The target is a DprA superfamily protein from an unclassified Caudoviricetes virus, possibly a single domain of it.

Target sequence: MSTVAMFGSARPKPETELYYNTVQAARLLASNGWTIATGGGPGLMEAANVGAKLGCEGSTCSLGYSIYLPFESETNAAVQRDSHHDNFFTRLKQFTDECDAFIALPGGYGTMLEILTVIQLLQVRHMEKKPLILVGNMWHDIMNYASNRMWRDRFISDDEQFFHWNAMTPMDAAERLLRAT

Starting minibinder sequence: MEEVYGFTKLEKLEKFIKENFGDKSVNKEKIKSLEPGESLEEDFSEDFKFFAFRLNEDRYLFFLVKK

Predicted structure:
């Protein structure tokens, strides 16, 4: 049983195209035997957990690695099993310890932290080589600019420029992952 | 790639069904009986399944999903 982390923004509304495409992508992965793990929140995390439930048809394949704070919202209703964390570090450790692949959907600083955590562990070889797929032009532009600058100024070596694959949509990322495995 | 059609309002779902599936309908009584956090899954047609999720007291998600 393989587990893929799906990181992404808490903000997109259920009626948006990005939300629907994320549901479809997670459904495809779950119908092909993947377990889906998210941060358990709303938005794209919810869309991924909804897609997982649709794809595995009553099996348990929709996980949340939630951060619980006394004043925070509850885990989204599509999570079938939830692990509660008091802080970002233990949640990041669970993602990197337990997941076999990572898909980063559009998002903000929390998603960027997750991306950089995976990249750092791959760079220093504290984690086995696992797919990391970045979805959308924003991440492509950010990471391409950052790695080219670091490489050009000699802060990283030639073989440290890219640890990830690029996809344009959540569905493209899911299809890419299925072909690679 | 299989099709998914999503809705957050029952009236929009019903309009879509009328326009694309004729006189077929969803079980509104089962939908209303869902508690927050619950979902239901039903066959809708030969080619589609219906899923409903109750997100909280006031919010639902509805999906028609091609088999």
């Amino acid at each position: 049983m393989s587990t893929v982390a799906m990181f992404g923004s808490a903000r997109p509304k259920p009626e948006t195209e990005l939300y629907y495409n994320t549901v479809q992508a997670a459904r495809l992965l779950a119908s092909n035997g993947w377990t889906i793990a998210t941060g358990g929140g709303p938005g794209l995390m919810e869309a991924a957990n909804v897609g997982a439930k649709l794809g595995c048809e009553g099996s348990t394949c929709s996980l949340g690695y939630s951060i619980y704070l006394p004043f925070e919202s509850e885990t989204n209703a599509a999570v079938q099993r939830d692990s509660h964390h008091d802080n970002f570090f233990t949640r990041l450790k669970q993602f990197t310890d337990e997941c076999d692949a990572f898909i980063a959907l559009p998002g903000g600083y929390g998603t960027m932290l997750e991306i950089l955590t995976v990249i750092q562990l791959l760079q220093v070889r504290h984690m086995e080589k696992k797919p990391l797929i970045l979805v959308g032009n924003m991440w492509h532009d950010i990471m391409n600019y950052a790695s080219n600058r670091m490489w050009r100024d000699r802060f990283i070596s030639d073989d440290e420029q890219f640890f990830h694959w690029n996809a344009m949509t959540p569905m493209d990322a899911a299809e890419r992952l299925l072909r690679a495995t | 790639m299989e099709e998914v059609y999503g809705f957050t309002k029952l009236e929009k779902l019903e309009k879509f069904i009328k326009e694309n599936f004729g006189d077929k309908s969803v079980n509104k009584e089962k939908i209303k009986s869902l508690e927050p956090g619950e979902s239901l899954e039903e066959d809708f047609s030969e080619d589609f399944k219906f899923f409903a999720f109750r997100l909280n007291e006031d919010r639902y998600l509805f999906f028609l999903v091609k088999k």

Every structure and every effect on binding described here is computed, not measured.

## Trial 1

What does Lys49Tyr/Phe63Glu do to the starting binder, our first reference?

Prediction: The pair is computed to be unfavorable. These mutations, in the binder's third and fourth strands, exchange charged and aromatic side chains. Neither design docks reliably, so contacts cannot explain the difference.

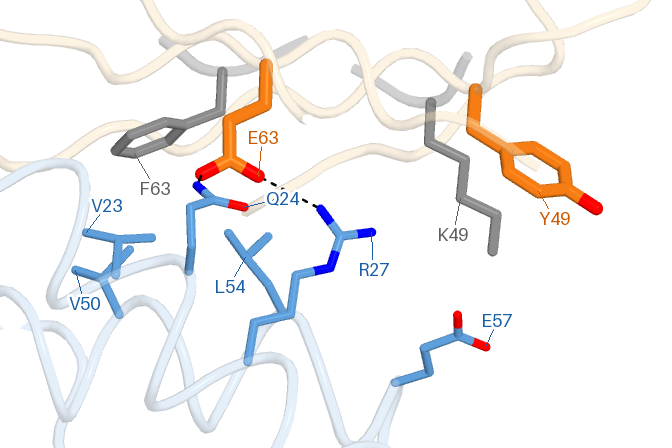
Lys49Tyr/Phe63Glu with target Val23, Arg27, Val50 and Leu54; old side chains are gray, new ones orange and target residues blue. Each close-up shows one of several predicted models, with close polar atoms joined by dashes; the discussion ignores those that don't recur across predictions.

## Trial 2

How does the starting binder fare with Gly37Glu/Phe51Asn?

Prediction: Predicted binding is essentially unchanged. A placement does emerge, with Glu37 in the second strand forming a salt bridge to target Lys53, and Asn51 in the third hydrogen-bonding to target Tyr20. Plausible polar contacts are not enough here, and the reference stays.

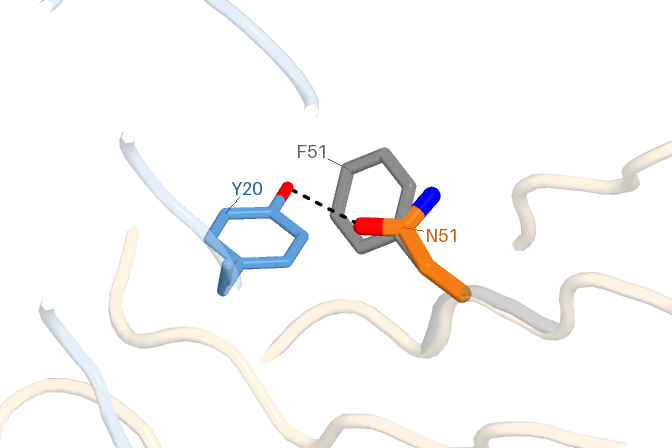
Phe51Asn beside target Tyr20, with the designs superimposed.

## Trial 3

What follows from Phe51Ile/Phe53Ile/Arg59Gln?

Prediction: The computed effect is about neutral. Two third-strand rings become branched aliphatic side chains and the fourth strand loses a charge, but the variant, like the reference, has no dependable position on the target.

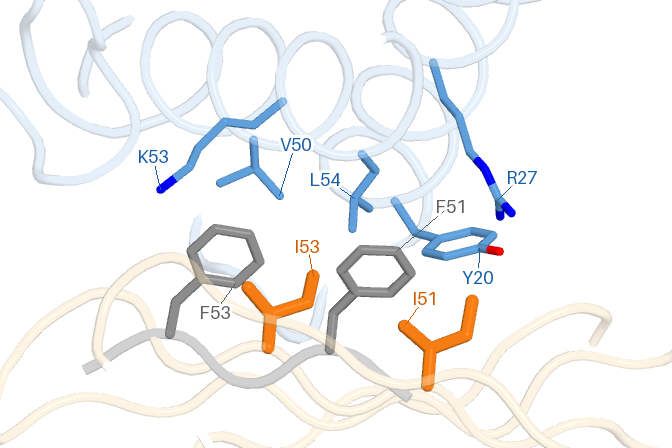
Phe51Ile/Phe53Ile with target Tyr20, Arg27, Val50, Lys53 and Leu54.

## Trial 4

What happens when Glu3Arg/Lys32Glu/Asn56Glu alters three charges?

Prediction: Predicted binding is improved, and this variant becomes the reference. The binder now has a defined placement, though the mutated residues do not explain the gain. Arg3, in a loop, lies near the like charge of target Arg27, while Glu32 in the second helix and Glu56 in the third strand make no lasting contact.

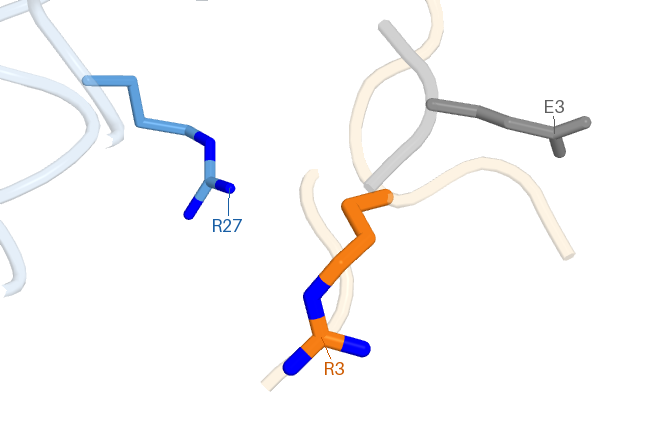
Glu3Arg near target Arg27.

## Trial 5

How does the new reference respond to Leu55Met/Phe63His?

Prediction: Predicted affinity is lower. In the reference, third-strand Leu55 rests against target Glu46, and Phe63 covers target Val23, Val50 and Leu54. The variant no longer docks reliably. Polar histidine may suit that hydrophobic patch poorly, although the more flexible methionine could also contribute.

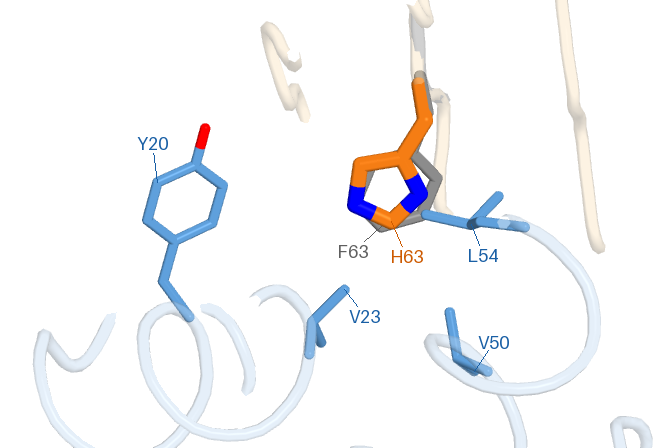
Phe63His with target Tyr20, Val23, Val50 and Leu54, with the designs superimposed.

## Trial 6

What is the effect of Ser33Ala/Glu38Gln/Phe53Tyr?

Prediction: The set is computed to be strongly favorable and is carried forward. Positions 33 (second helix) and 38 (second strand) make no steady target contact before or after. Tyr53 keeps the old ring's packing on target Val50 and Leu54 but leaves target Lys53.

The whole binder also shifts. Its Val4 meets target Glu17, Phe51 meets target Tyr20, and Glu41 forms a salt bridge with target Arg27, which binder Arg3 no longer crowds. Binder Ser39 loses a hydrogen bond to target Lys53, and Phe63 leaves target Val23. Better charge pairing may help, but no single mutation can be credited.

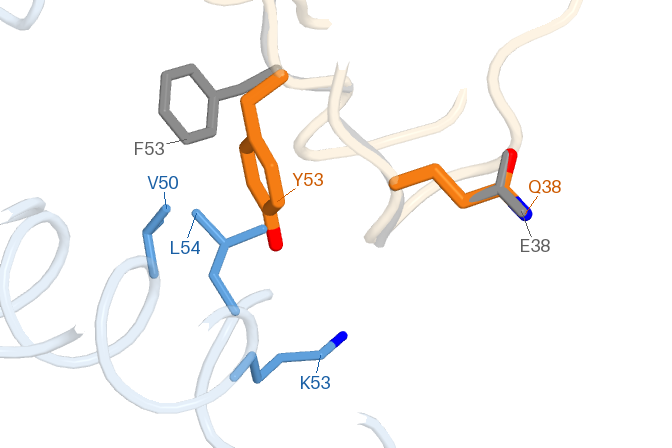
Glu38Gln/Phe53Tyr with target Val50, Lys53 and Leu54, with the designs superimposed.

## Trial 7

What comes of placing two glutamines with Arg3Gln/Phe51Gln?

Prediction: Predicted binding is sharply reduced. Arg3 only grazes target Glu17 in the reference, whereas Phe51 lies against target Tyr20. The variant has no dependable placement, perhaps because a polar amide replaces hydrophobic packing in this arrangement.

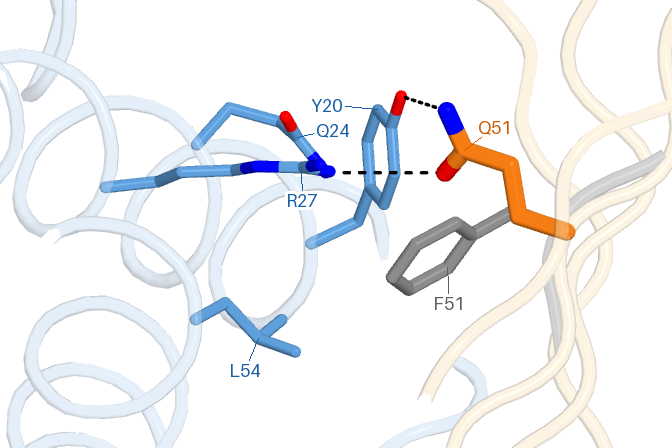
Phe51Gln with target Tyr20, Gln24, Arg27 and Leu54.

## Trial 8

What do the larger side chains of Thr8Trp/Leu55Phe bring?

Prediction: Predicted affinity is much lower, and reliable docking is lost. The reference's loop residue Thr8 nestles against target Pro14 and Glu15, hydrogen-bonding to the latter, while Leu55 touches target Glu46 and Ala77. Tryptophan removes the threonine hydroxyl, and either new ring may be too bulky.

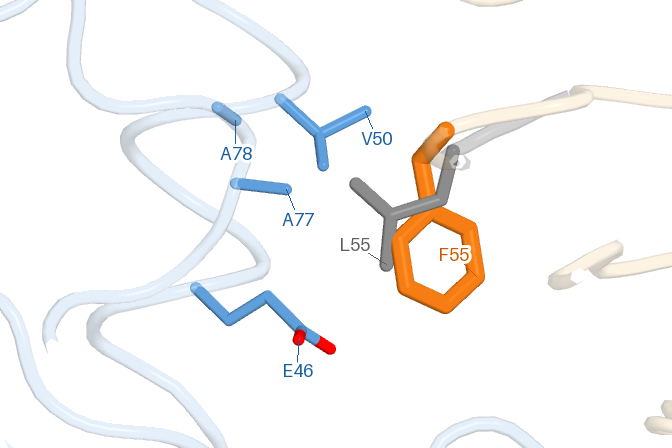
Leu55Phe with target Glu46, Val50, Ala77 and Ala78, with the designs superimposed.

## Trial 9

And what about the smaller side chains of Phe51Leu/Tyr60Val?

Prediction: Predicted binding is greatly improved, making this the reference. Leu51 only brushes target Tyr20, Gln24 and Leu54, where phenylalanine packed on Tyr20. Position 60, in the fourth strand, has no steady target contact in either design.

The added contacts lie elsewhere. Binder Thr8 gains a backbone hydrogen bond to target Glu15, Tyr53 reaches target Lys53, and Leu55 reaches target Ala78, though Phe63 leaves target Pro14. Trimming the rings may let the sheet settle better, but the two mutations are not tested separately.

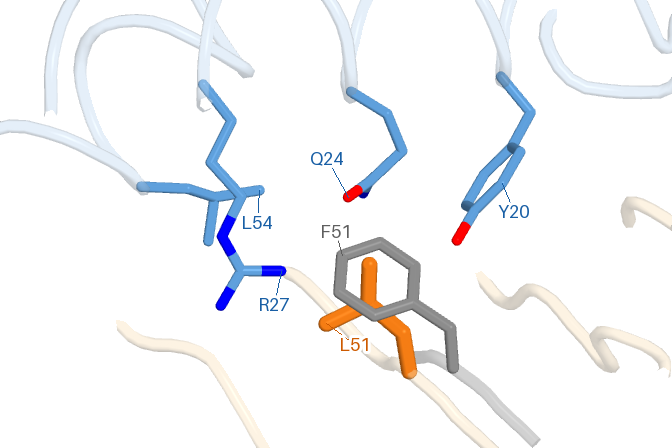
Phe51Leu with target Tyr20, Gln24, Arg27 and Leu54.

## Trial 10

How does Glu2Pro/Ile17Val affect this reference?

Prediction: Predicted affinity stays about level, and the reference is kept. Loop position 2 skims target Glu17 as either glutamate or proline, and position 17, in the binder's first helix, makes no lasting target contact. Both seem peripheral to the interface.

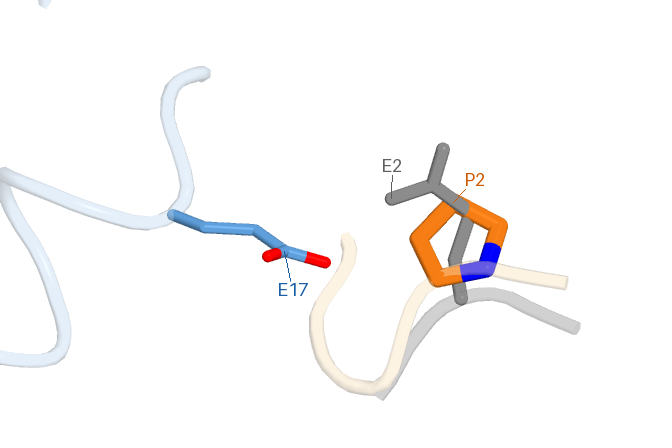
Glu2Pro near target Glu17.

## Trial 11

What results from Tyr5Gln/Ser45Asn/Lys49His?

Prediction: Predicted binding is practically unchanged, so these mutations are not kept. Positions 5 (first strand) and 45 (a loop) remain without steady target contacts, and His49 gives up lysine's faint touch on target Tyr20. Binder Thr8 loses its backbone hydrogen bond to target Glu15, which suggests that this bond is dispensable.

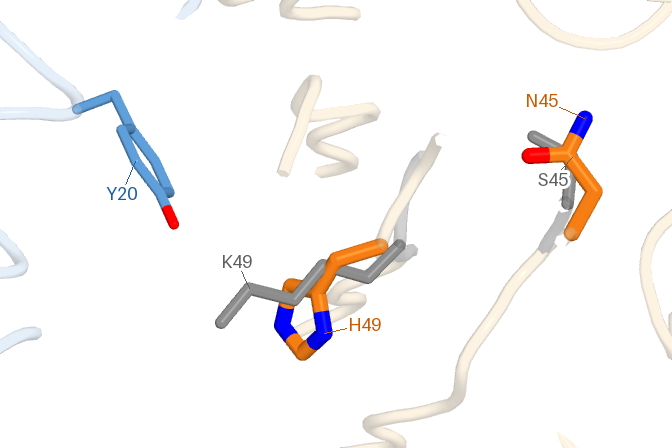
Ser45Asn/Lys49His with target Tyr20.

## Trial 12

Where does Gly6Asp/Phe63His lead?

Prediction: The pair is computed to be highly unfavorable, leaving no reliable placement. In the reference, first-strand Gly6 lies just at the edge of target Pro14 and Glu15, and Phe63 packs against target Tyr19 and Tyr20. Aspartate would add bulk and negative charge near a glutamate, while histidine offers the tyrosines a smaller, more polar ring. Either could be responsible.

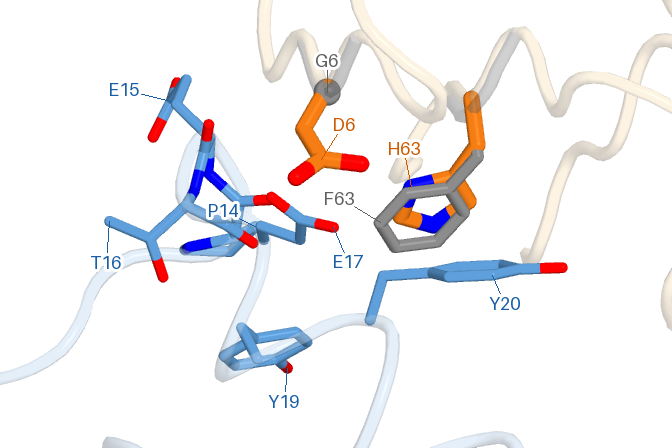
Gly6Asp/Phe63His with target Pro14, Glu15, Tyr19 and Tyr20, with the designs superimposed.

## Trial 13

What does Glu41Asp/Lys49Arg/Leu55Phe change?

Prediction: Predicted affinity is far lower. Asp41 loses glutamate's salt bridge to target Arg27, plausibly because it is one carbon shorter, and Arg49 makes no steady contact. Phe55 keeps target Ala78 but trades Glu46 and Ala77 for Val50 and a backbone hydrogen bond to target Lys53.

Binder Thr8 loses both hydrogen bonds to target Glu15, and Tyr53 moves from target Val50 to Val23 and Gln24. A new hydrogen bond from binder Ser39 to target Arg27 evidently does not compensate.

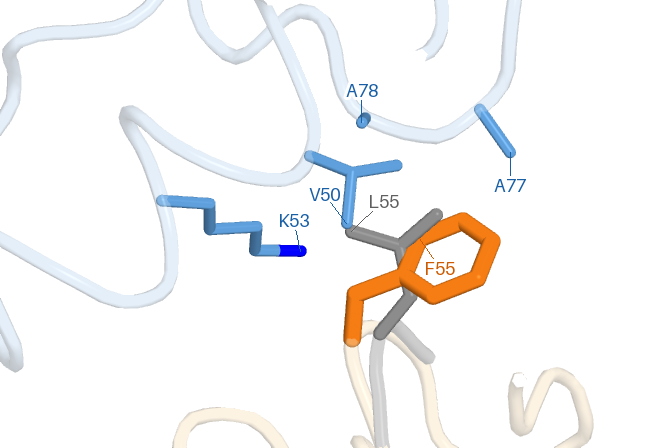
Leu55Phe with target Val50, Lys53, Ala77 and Ala78, with the designs superimposed.

## Trial 14

How do the conservative swaps Glu41Asp/Tyr53Phe/Phe63Tyr play out?

Prediction: Predicted binding is greatly reduced. Asp41 again lacks the salt bridge to target Arg27 and now sits near the like charge of target Glu57. Phe53 retains tyrosine's contacts and adds target Ala78, while Tyr63 keeps target Tyr20 but loses Tyr19. Binder Thr8 also loses its backbone hydrogen bond. The charge mismatch is a likely contributor, though it is not isolated.

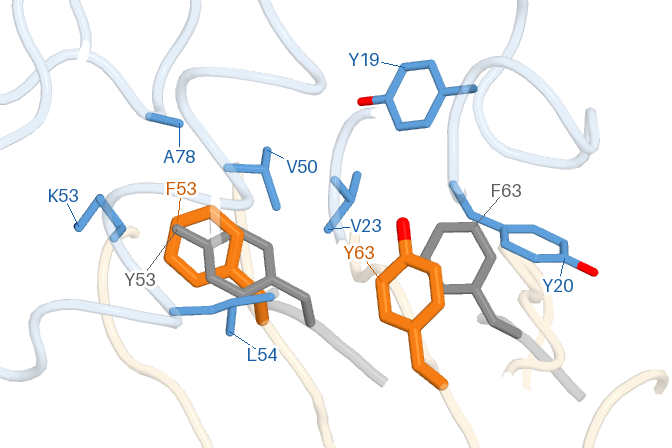
Tyr53Phe/Phe63Tyr with target Tyr19, Tyr20, Val50, Lys53, Leu54 and Ala78.

## Trial 15

What happens with Phe7Leu/Leu51Ser/Leu55Lys?

Prediction: These mutations are computed to be very unfavorable, and the binder has no settled position. First-strand Phe7 and third-strand Leu51 touch the target only lightly in the reference, but Leu55 packs against target Glu46, Ala77 and Ala78. Lysine might seem a partner for that glutamate, yet replacing both leucines with polar residues probably costs hydrophobic packing.

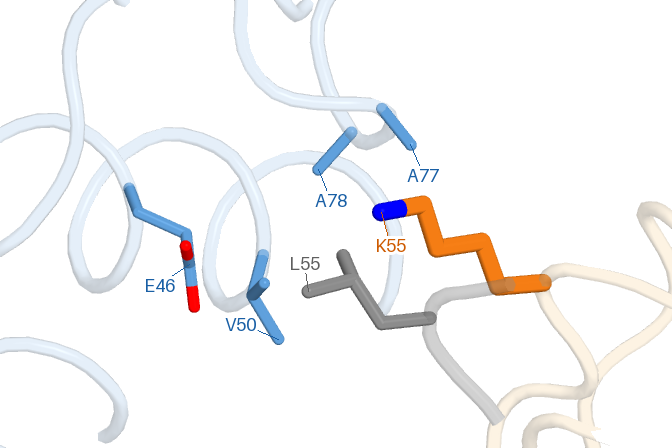
Leu55Lys with target Glu46, Val50, Ala77 and Ala78.

## Trial 16

How does the reference fare with Glu2Leu/Glu41Arg/Leu61Trp?

Prediction: Predicted affinity is much lower, with no dependable docking. Arg41 puts a positive charge where glutamate paired with target Arg27. Tryptophan may also crowd the spot where fourth-strand Leu61 fits against target Pro14 and Tyr19. Position 2, which tolerates proline in trial 10, is a less likely cause.

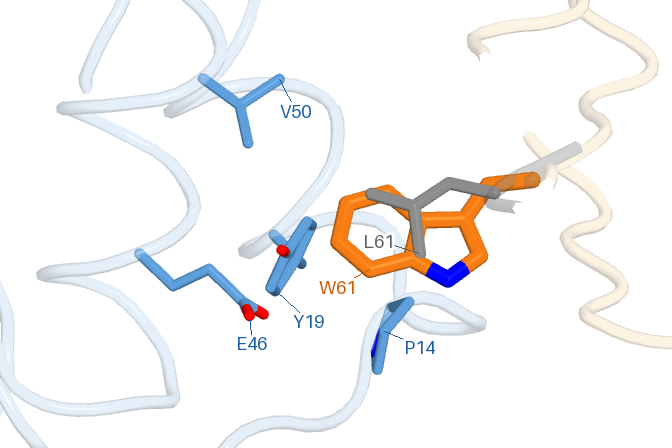
Leu61Trp with target Pro14, Tyr19, Glu46 and Val50.

## Trial 17

What is the outcome of Val4Ala/Leu61Val/Phe63Tyr?

Prediction: Predicted binding is reduced. First-strand Ala4 keeps target Tyr20 but replaces valine's packing on target Glu17 with a backbone hydrogen bond. Val61 and Tyr63 both lose target Tyr19, although Tyr63 now packs on target Pro14 and hydrogen-bonds to its backbone.

The binder's first two residues gain contacts, while Thr8 loses its packing on target Pro14 and both hydrogen bonds to target Glu15. The new contacts apparently cannot repay the losses around that loop and target Tyr19.

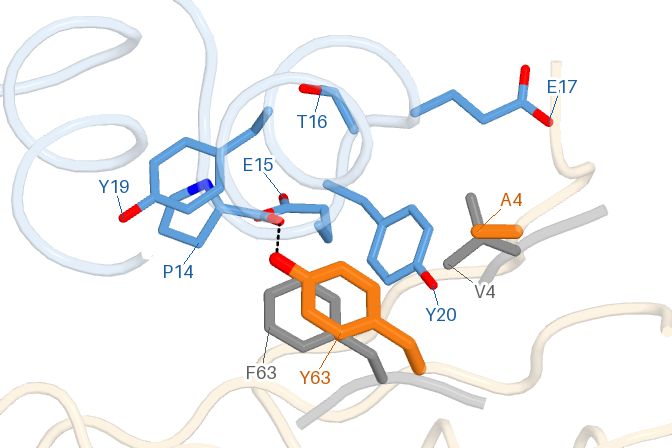
Val4Ala/Phe63Tyr with target Pro14, Glu15, Glu17, Tyr19 and Tyr20.

## What the target wants

The best design comes from trial 9 and carries Glu3Arg/Lys32Glu/Ser33Ala/Glu38Gln/Phe51Leu/Phe53Tyr/Asn56Glu/Tyr60Val. Its predicted binding is greatly improved over the start, and its interface is modelled with confidence.

Final sequence: MERVYGFTKLEKLEKFIKENFGDKSVNKEKIEALEPGQSLEEDFSEDFKFLAYRLEEDRVLFFLVKK

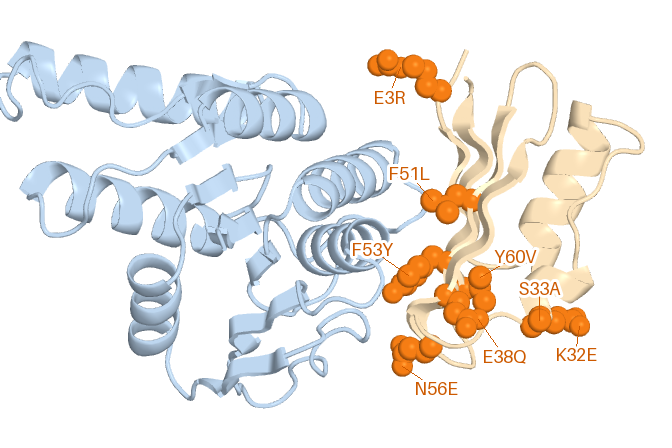
The whole final complex, with the target pale blue, the binder pale orange and side chains that differ from the start as orange spheres.

The predictions favor a binder sheet with closely fitting hydrophobic side chains. Val4, Leu61, Phe63 and Val65 together cover target Pro14, Glu17, Tyr19 and Tyr20. Tyr53 supplies a ring for target Val50, Lys53 and Leu54, while Leu55 fits target Glu46, Ala77 and Ala78, with Glu56 also touching Ala77. Position 51 does best with leucine, which makes only light contact.

Polar contacts complete the modelled interface. Small, hydroxyl-bearing Thr8 hydrogen-bonds to target Glu15, the long acidic side chain of Glu41 reaches target Arg27, and basic Arg59 pairs with target Glu46.

Because mutations come in groups, the warnings are inferences. The predictions disfavor shortening or reversing the charge at binder position 41, large rings at 8, 55 or 61, aspartate at 6, and glutamine or serine at 51. Every variant that replaces Leu55 or Phe63, even conservatively, is computed to be unfavorable.